The target is a bacterial HD domain-containing protein.

Target sequence: MENYIEKMQKHIHNGRSEEMENRIERLRKYIDEILLNMKDTQERRCGYIHLYGVSQTCAFIALKRNLDFELATMVGMLHDLHSYKAMNTENHAEHGAVWARQILDELSLTTENETDLICSAIRNHSSKATTHSAFDEVLKDADVLQHYLYNPLFPVMEHEKCRLQNLLTEFGIK

Starting minibinder: MKKYTLDEALERALEAINANPSLSSLSESERRSLALSVVSGIGGDEVSEEKLEELLYMLKESEGSSPETIKFQIINYFRS

A model of the two together, with the target as the first chain:
Amino acid sequence: MENYIEKMQKHIHNGRSEEMENRIERLRKYIDEILLNMKDTQERRCGYIHLYGVSQTCAFIALKRNLDFELATMVGMLHDLHSYKAMNTENHAEHGAVWARQILDELSLTTENETDLICSAIRNHSSKATTHSAFDEVLKDADVLQHYLYNPLFPVMEHEKCRLQNLLTEFGIK
Amino acid sequence: MKKYTLDEALERALEAINANPSLSSLSESERRSLALSVVSGIGGDEVSEEKLEELLYMLKESEGSSPETIKFQIINYFRS
Repeated sequence: MENYIEKMQKHIHNGRSEEMENRIERLRKYIDEILLNMKDTQERRCGYIHLYGVSQTCAFIALKRNLDFELATMVGMLHDLHSYKAMNTENHAEHGAVWARQILDELSLTTENETDLICSAIRNHSSKATTHSAFDEVLKDADVLQHYLYNPLFPVMEHEKCRLQNLLTEFGIK
Repeated sequence: MKKYTLDEALERALEAINANPSLSSLSESERRSLALSVVSGIGGDEVSEEKLEELLYMLKESEGSSPETIKFQIINYFRS
């Protein structure tokens, strides 16, 4: 019998156009170019850890919730790319969403519906006290979890504590 | 919404660093360097009250962390 992993690989592969082939790796190459061109090595290190850390965490949470984990991988890699490129946190969710659409369109990585979904998640992700769509909540949760997992001895921000606790409960960690 | 200049944010960050017992071994020069680094890490020409409150909390409540570790944590948080 076909196992879960083999079934998911067939599902992803069968649903894609030629331009979308290997789109995760194509996106990684694009992001890697941006990060490697950063001059501040500490900022570059943070960029690699945060963007790919949130990307993998998004994928894992999406898997748990039976949501599109390939799309979640992409949203995690894109969500704060603008703030690392611009080295500015002003309105970063809105700027991030605008730039994510430009990248996805330029590289022809997603359908319009997929692009809308990714951009919505990025635009909403800083609103951690509000609940949006199930896919939007994946990125918010991944972001909060990455903050904790990056250094669990560091203080958890007060407004993130409830979301973090709910995540740990969902995954049976307590 | 209340905003702080970078100089005001720097002064407040330095006060928080001075108040943190885990950072008591830092020289005055090291404390000033850390304050500059973390305020610069937020970016922009001004700091909102909300971002400043978060920054000050992280500075006051960090335990056993080096200045470099604190800087990385703050960048990781604010650039997310």

All structures here, and all verdicts on whether binding rises, falls or holds, are computed rather than measured.

## Mutant 1

In the starting design, our current lead, Glu54 rests against target Met157, and Phe72 against target Gln42, Arg45, Cys46 and Tyr150. Does swapping Glu54 to Lys and Phe72 to Lys compromise binding?

Prediction: Yes, severely, so both swaps are dropped. No reliable pose emerges, but Lys72 may be repelled by target Arg45.

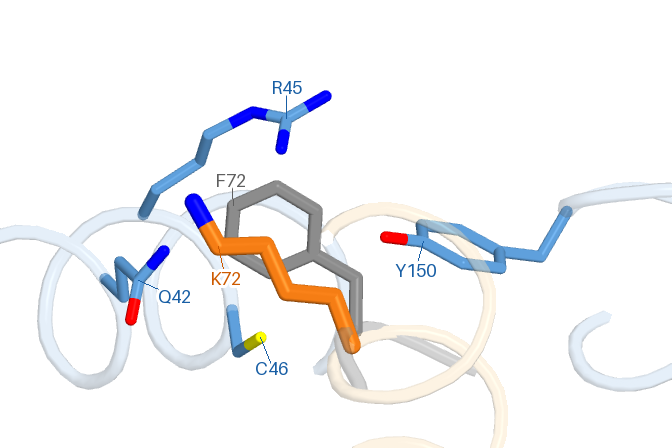
Phe72 to Lys laid onto the lead's pose, with the old side chain gray, the new one orange, and target Gln42, Arg45, Cys46 and Tyr150 blue. These views use one predicted model apiece and draw its polar contacts as dashes; the discussion ignores those that don't recur across predictions.

## Mutant 2

Binder Arg79 forms a salt bridge with target Glu43 and touches Ser83, Tyr84 and Met87. Does Arg79 to Gln, with Phe72 to Tyr, make a weaker binder?

Prediction: Yes, weaker. Gln79 hydrogen-bonds to target Tyr84 but lacks the charge for a salt bridge, and Tyr72 loses target Arg45 and Tyr150. Either loss could be responsible.

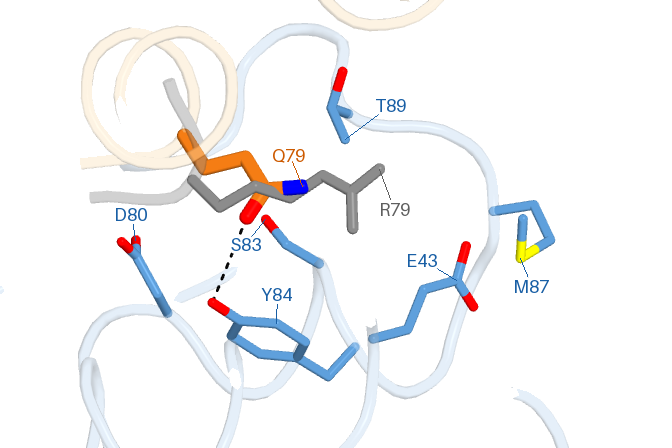
Arg79 to Gln, near target Glu43, Ser83 and Tyr84.

## Mutant 3

Binder Lys71 hydrogen-bonds to target Gln42, and Ile75 touches target Glu43 and Cys46. Would a mutant with Glu54 to Arg, Lys71 to His, Phe72 to Trp and Ile75 to Val bind better or worse than the current lead?

Prediction: Worse; binding drops. Arg54 reaches target His159, but His71 and Val75 make no lasting contact. Trp72 shifts toward target Asp40 and Glu43, and binder Asn76 loses its hydrogen bonds to target His50 and Gln146, suggesting a less well seated helix.

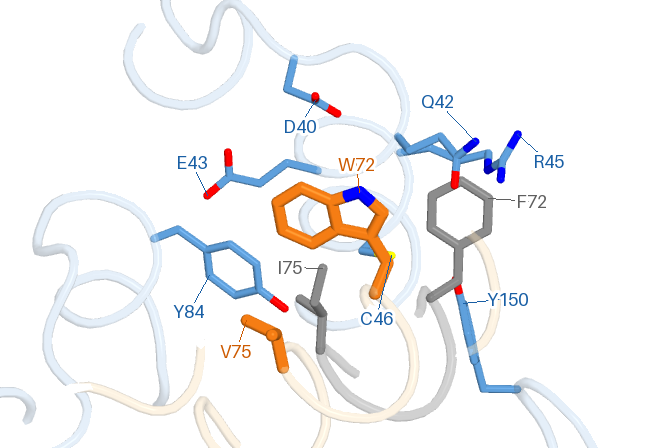
Phe72 to Trp and Ile75 to Val, near target Asp40, Gln42, Glu43 and Cys46.

## Mutant 4

Binder Gln73 touches target Tyr150 and Phe154, Asn76 hydrogen-bonds to target His50 and Gln146, and Ser48 has no stable partner. If we swap Ser48 to Pro, Phe72 to Thr, Gln73 to Asn and Asn76 to Ile, does the binder hold on any differently?

Prediction: Not really, so the lead stays. Thr72 hydrogen-bonds to target Gln42 and Arg45, and Ile76 nestles against target Cys46, Ile49 and His50. Lost hydrogen bonds, including those to target Thr89, may offset these gains.

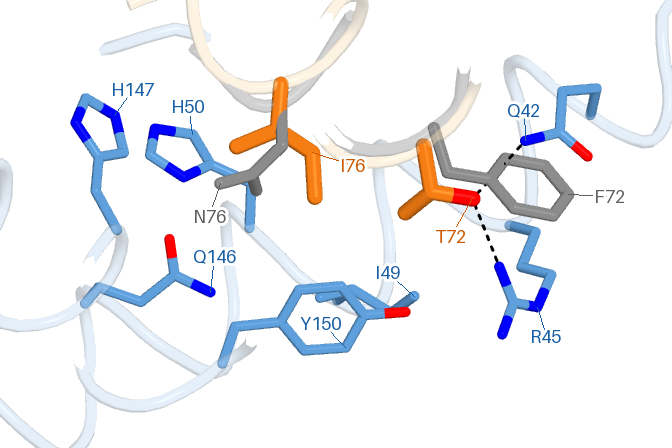
Asn76 to Ile and Phe72 to Thr, near target Gln42, Arg45, Ile49 and His50.

## Mutant 5

Ser80, the binder's last residue, hydrogen-bonds to target Asp143 and His147, and through its backbone to target Asp80, His92 and His125. Does Ser80 to Asn, with Gln73 to Tyr, compromise binding?

Prediction: Yes, it does. Both side chains grow and might crowd the interface, but there is no dependable pose to confirm this.

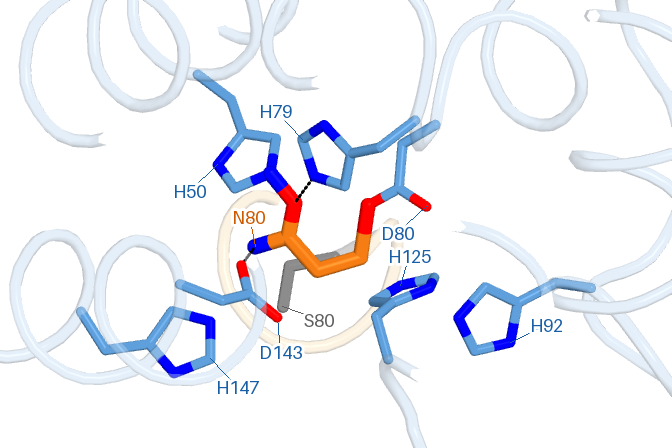
Ser80 to Asn, near target His92, His125, Asp143 and His147.

## Mutant 6

Binder Glu61 lies against target Pro155. Do Glu61 to Asp and Ser80 to Val weaken the binder?

Prediction: Yes, it is weaker. Asp61 still touches target Pro155. Val80 meets target Asp143 and His147 without hydrogen-bonding to them, so this polar pocket probably prefers serine's hydroxyl.

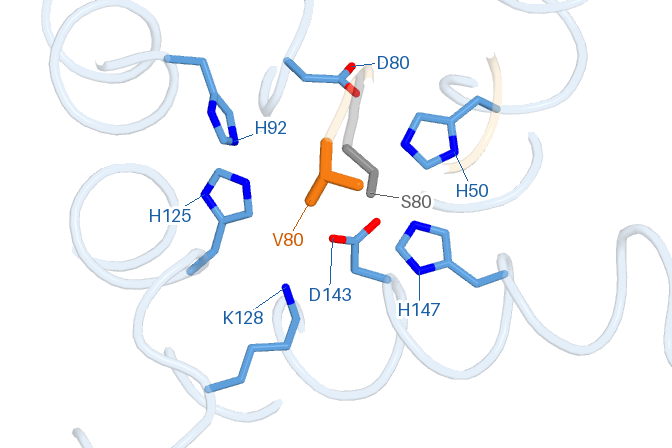
Ser80 to Val, near target Asp80, His92, Asp143 and His147.

## Mutant 7

Binder Glu68 hydrogen-bonds to target Gln42, next to the glutamate that pairs with binder Arg79. If I order Glu68 to Lys with Arg79 to Asn, should I expect better or worse binding?

Prediction: Worse. The mutant cannot be placed with confidence, though removing the salt bridge is a plausible cause.

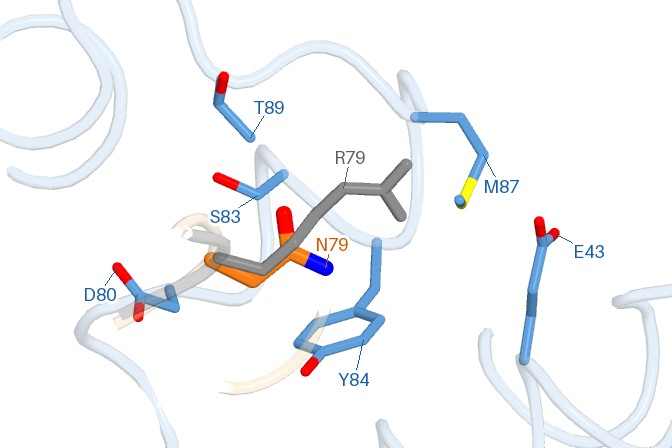
Arg79 to Asn, near target Glu43, Ser83 and Tyr84.

## Mutant 8

Binder Glu54 and Arg79 meet target Met157 and Glu43, respectively. With Glu54 to Leu and Arg79 to Tyr, does the binder's hold change?

Prediction: Yes, it loosens. Leu54 touches target His159 instead, and Tyr79 lies against target Ser83, Tyr84, Met87 and Thr89. The ring's packing may not make up for the missing charge pair.

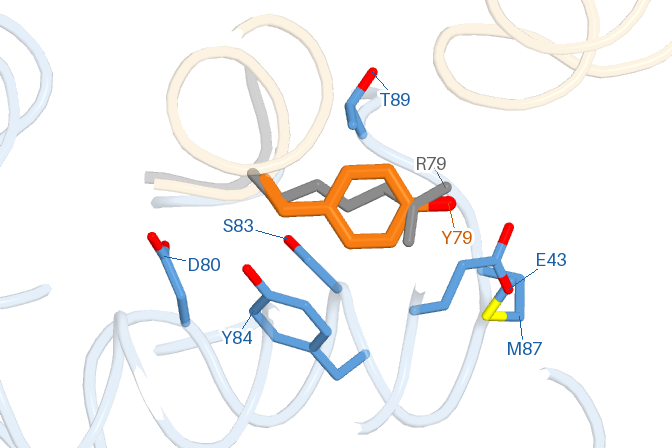
Arg79 to Tyr, near target Glu43, Tyr84, Met87 and Thr89.

## Mutant 9

Binder Phe72 and Arg79 both touch the target helix bearing Gln42 and Glu43. Do Phe72 to Tyr and Arg79 to Val compromise binding relative to the current lead?

Prediction: Yes, they compromise it. No trustworthy pose shows why, but short, neutral valine cannot form arginine's salt bridge.

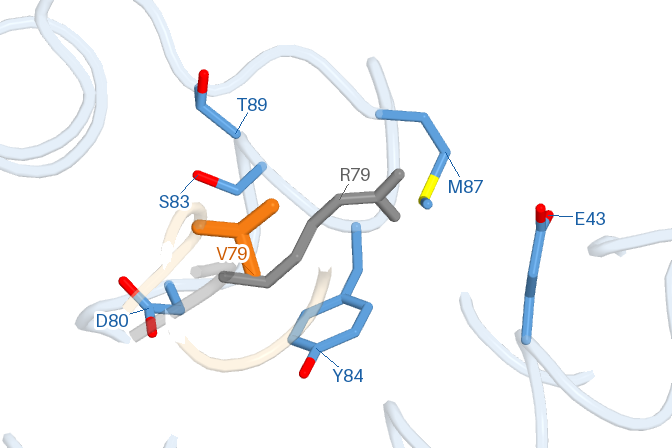
Arg79 to Val, near target Glu43, Tyr84 and Met87.

## Mutant 10

Binder Glu46 grazes target Glu90, Lys51 hydrogen-bonds to target Thr89, and Tyr57 covers target Pro155 and Met157. Do Glu46 to Arg, Lys51 to Asn, Tyr57 to Ala and Glu68 to Tyr make a weaker binder?

Prediction: Yes, a weaker one. Arg46 has no lasting partner, Asn51 and Ala57 only brush the target, and Tyr68 touches target Gln42 without a hydrogen bond. Several small losses probably add up.

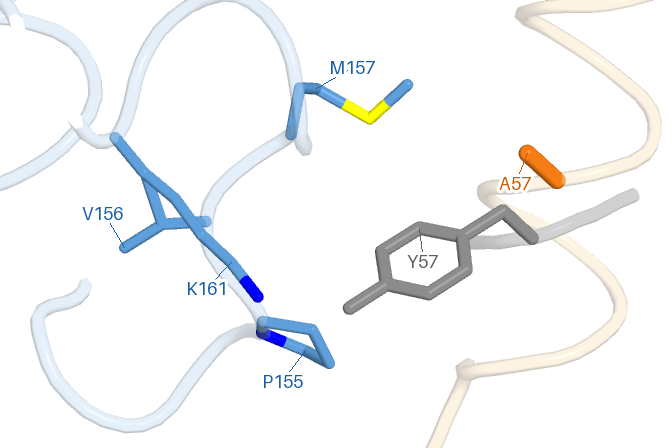
Tyr57 to Ala, near target Pro155 and Met157.

## Mutant 11

Binder Asn76 sits against target His50 and Tyr150, while Phe78 just reaches target Thr89. Would Phe72 to Tyr, Asn76 to Phe, Phe78 to His and Arg79 to Tyr together bind better or worse?

Prediction: Far worse, with no credible pose. A ring at position 76 may be too bulky, though its effect cannot be separated from the other swaps.

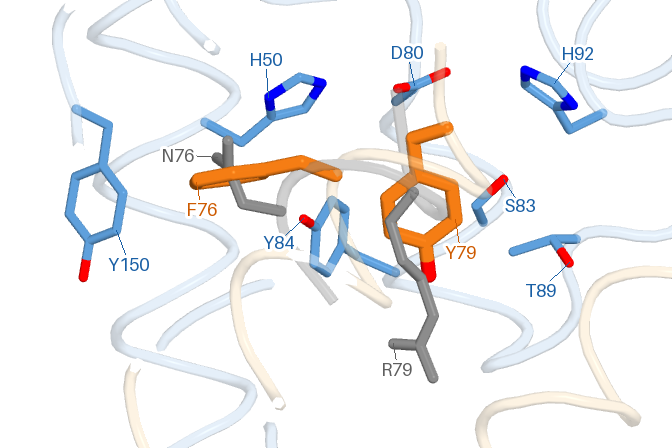
Arg79 to Tyr and Asn76 to Phe, near target His50, Tyr84 and Tyr150.

## Mutant 12

Binder Met58 leans on target Phe154 and Met157. If we swap Lys51 to Glu, Tyr57 to Gln, Met58 to Ile and Arg79 to Lys, does the binder hold on differently?

Prediction: Yes, it loses much of its hold. The pose is too uncertain to assign blame, but a positive charge at position 79 is not enough to protect this combination.

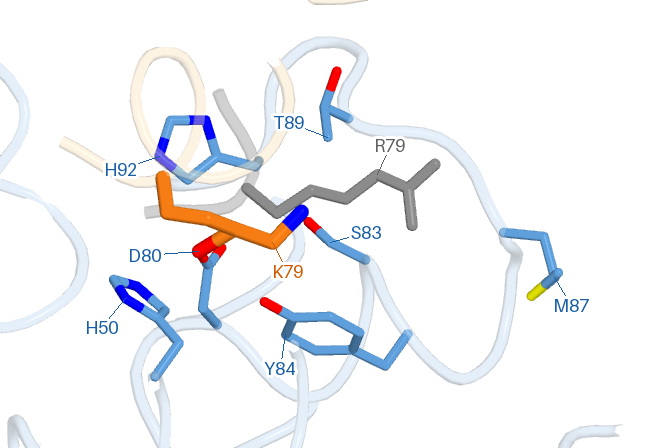
Arg79 to Lys, near target Asp80, Ser83 and Tyr84.

## Mutant 13

Binder Arg79 pairs with target Glu43, and Ser80 occupies the target's histidine-rich pocket. Do Arg79 to Lys and Ser80 to Gln compromise binding?

Prediction: Yes, greatly, and no convincing pose remains. Lysine may lack arginine's reach and hydrogen-bonding geometry, and glutamine may overfill the pocket.

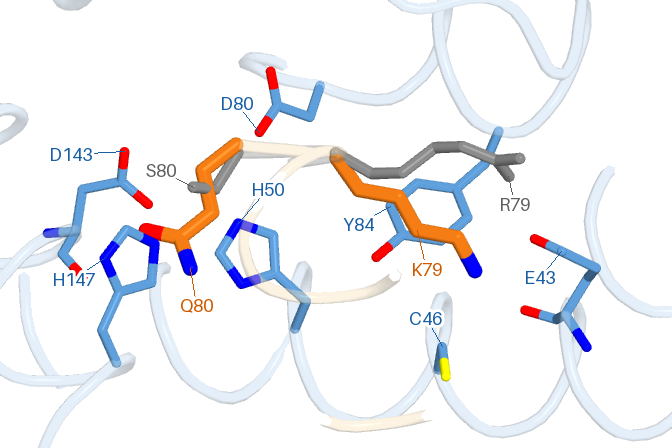
Ser80 to Gln and Arg79 to Lys laid onto the lead's pose, near target Glu43, Asp143 and His147.

## Mutant 14

Binder Phe72 and Gln73 both touch target Tyr150. Do Phe72 to Thr and Gln73 to Ser make this a weaker binder?

Prediction: No, a stronger one, and it becomes the current lead. Thr72 hydrogen-bonds to target Tyr150, and Ser73 keeps its packing while bonding to target Asn151. Binder Ser65 also reaches that asparagine, and Ile74 meets target Phe154. The two smaller side chains may let the helix settle closer to this loop.

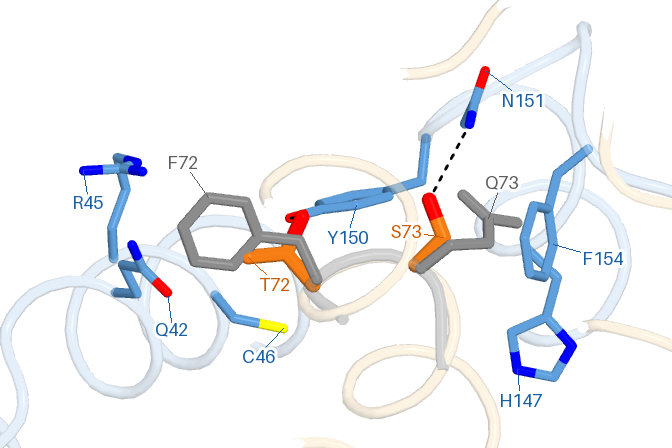
Phe72 to Thr and Gln73 to Ser, near target Tyr150, Asn151 and Phe154.

## Mutant 15

Binder Glu63 skims target Leu153, and Thr72 now bonds to target Tyr150. If I order Glu63 to Gly with Thr72 to Asp, will it bind better or worse than the current lead?

Prediction: Worse, so the lead stays. Gly63 still skims the target, and Asp72 gains a salt bridge to target Arg45. However, hydrogen bonds from position 72 to target Tyr150 and from binder Ser65 to target Asn151 disappear, perhaps outweighing that gain.

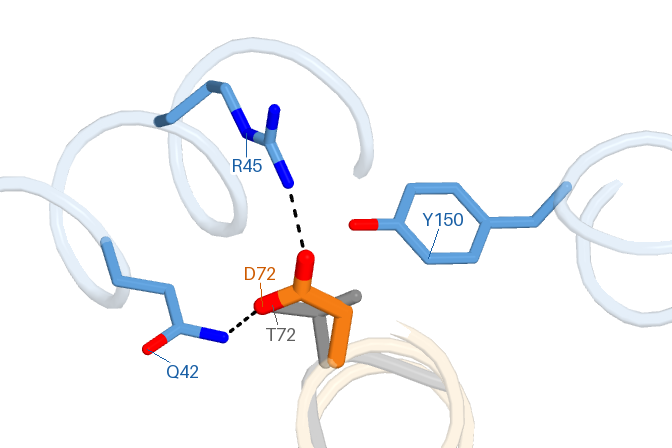
Thr72 to Asp, near target Gln42, Arg45 and Tyr150.

## Mutant 16

Binder Asn76 hydrogen-bonds to target His50 and Gln146, whereas binder Leu26, Gly41 and Leu52 make no consistent target contact. With Leu26 to Met, Gly41 to Ala, Leu52 to Met and Asn76 to Ile, does the hold change?

Prediction: Yes, it holds on better, and all four swaps enter the current lead. Ile76 fits against target Cys46, Ile49 and His50, a patch that appears to suit a nonpolar side chain. The other three still lack contacts but could help the fold. Ile76 also appeared in mutant 4, which only tied, so it cannot take sole credit.

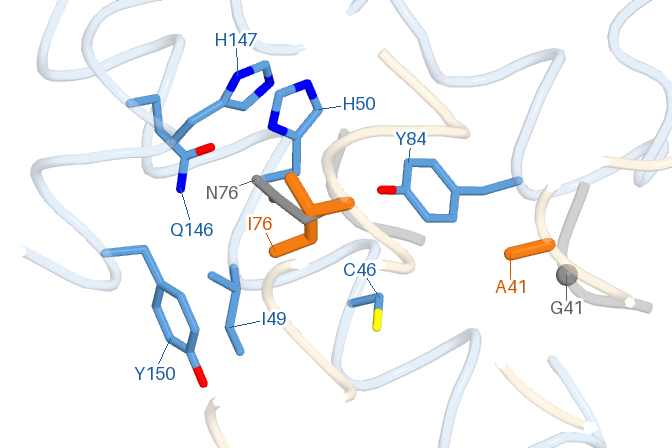
Asn76 to Ile and Gly41 to Ala, with target Cys46, Ile49, His50 and Tyr84.

## Mutant 17

Binder Glu54 touches target Met157, and Ile75 target Gln42 and Cys46. Binder Ile74 and Phe78 graze target Phe154 and Thr89, respectively. Do Glu54 to Asp, Ile74 to Leu, Ile75 to Arg and Phe78 to Met compromise binding?

Prediction: Yes, severely, and none is kept. Arg75 gains a salt bridge to target Glu43, Leu74 rests on target Phe154, and Asp54 and, faintly, Met78 touch target Met157. Yet binder Tyr57 leaves target Pro155 and Met157, and Thr72 loses a hydrogen bond to target Gln42. These losses may contribute, but hardly explain so large a drop.

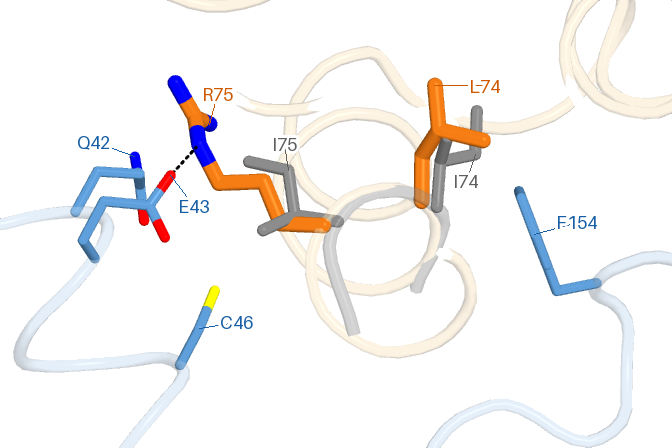
Ile75 to Arg and Ile74 to Leu, near target Gln42, Glu43, Cys46 and Phe154.

## Mutant 18

In the current lead, Glu68 forms a salt bridge with target Arg45, and Ile76 touches target Cys46, Ile49 and His50. Do Glu68 to Ala and Ile76 to Leu weaken the binder?

Prediction: Yes, they weaken it. Ala68 gives up the salt bridge, and Leu76 trades target Cys46 for Tyr150. Either the lost charge or the altered branching could account for this.

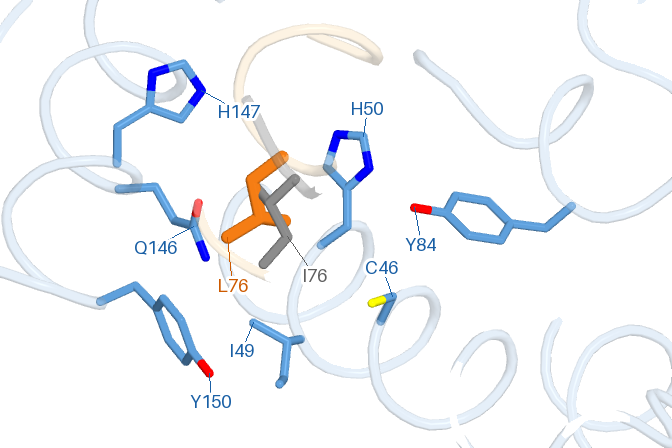
Ile76 to Leu, near target Cys46, Ile49, His50 and Tyr150.

## What this target wants

The best design is mutant 16, predicted to bind far better than the start. It carries Leu26 to Met, Gly41 to Ala, Leu52 to Met, Phe72 to Thr, Gln73 to Ser and Asn76 to Ile.

Final sequence: MKKYTLDEALERALEAINANPSLSSMSESERRSLALSVVSAIGGDEVSEEKMEELLYMLKESEGSSPETIKTSIIIYFRS

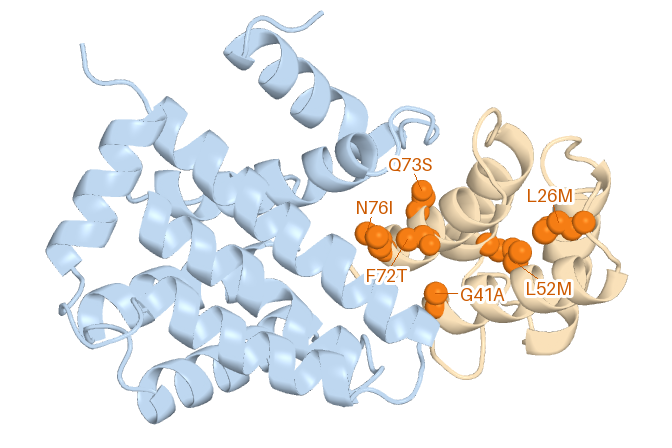
The final complex, with the target pale blue, the binder pale orange and the side chains that differ from the start as orange spheres.

No swap was tested alone, so each preference is an inference. The binder's fourth helix carries most of the modelled interface. There the predictions favor small hydroxyl-bearing residues at positions 72 and 73, facing target Gln42, Tyr150 and Asn151, and isoleucines at 75 and 76, around target Cys46.

They also favor keeping Glu68 opposite target Arg45, Arg79 opposite target Glu43, and Ser80 among the target's histidines. Binder Tyr57, Met58 and the never-varied Tyr77 supply large side chains that cover the nonpolar target residues Phe154, Pro155 and Met157.

The predictions argue against replacing Arg79, even with lysine, enlarging Ser80, trimming Tyr57, or putting a charge or a larger ring at position 72. A new salt bridge is no guarantee of better predicted binding, especially when existing contacts are lost along the way.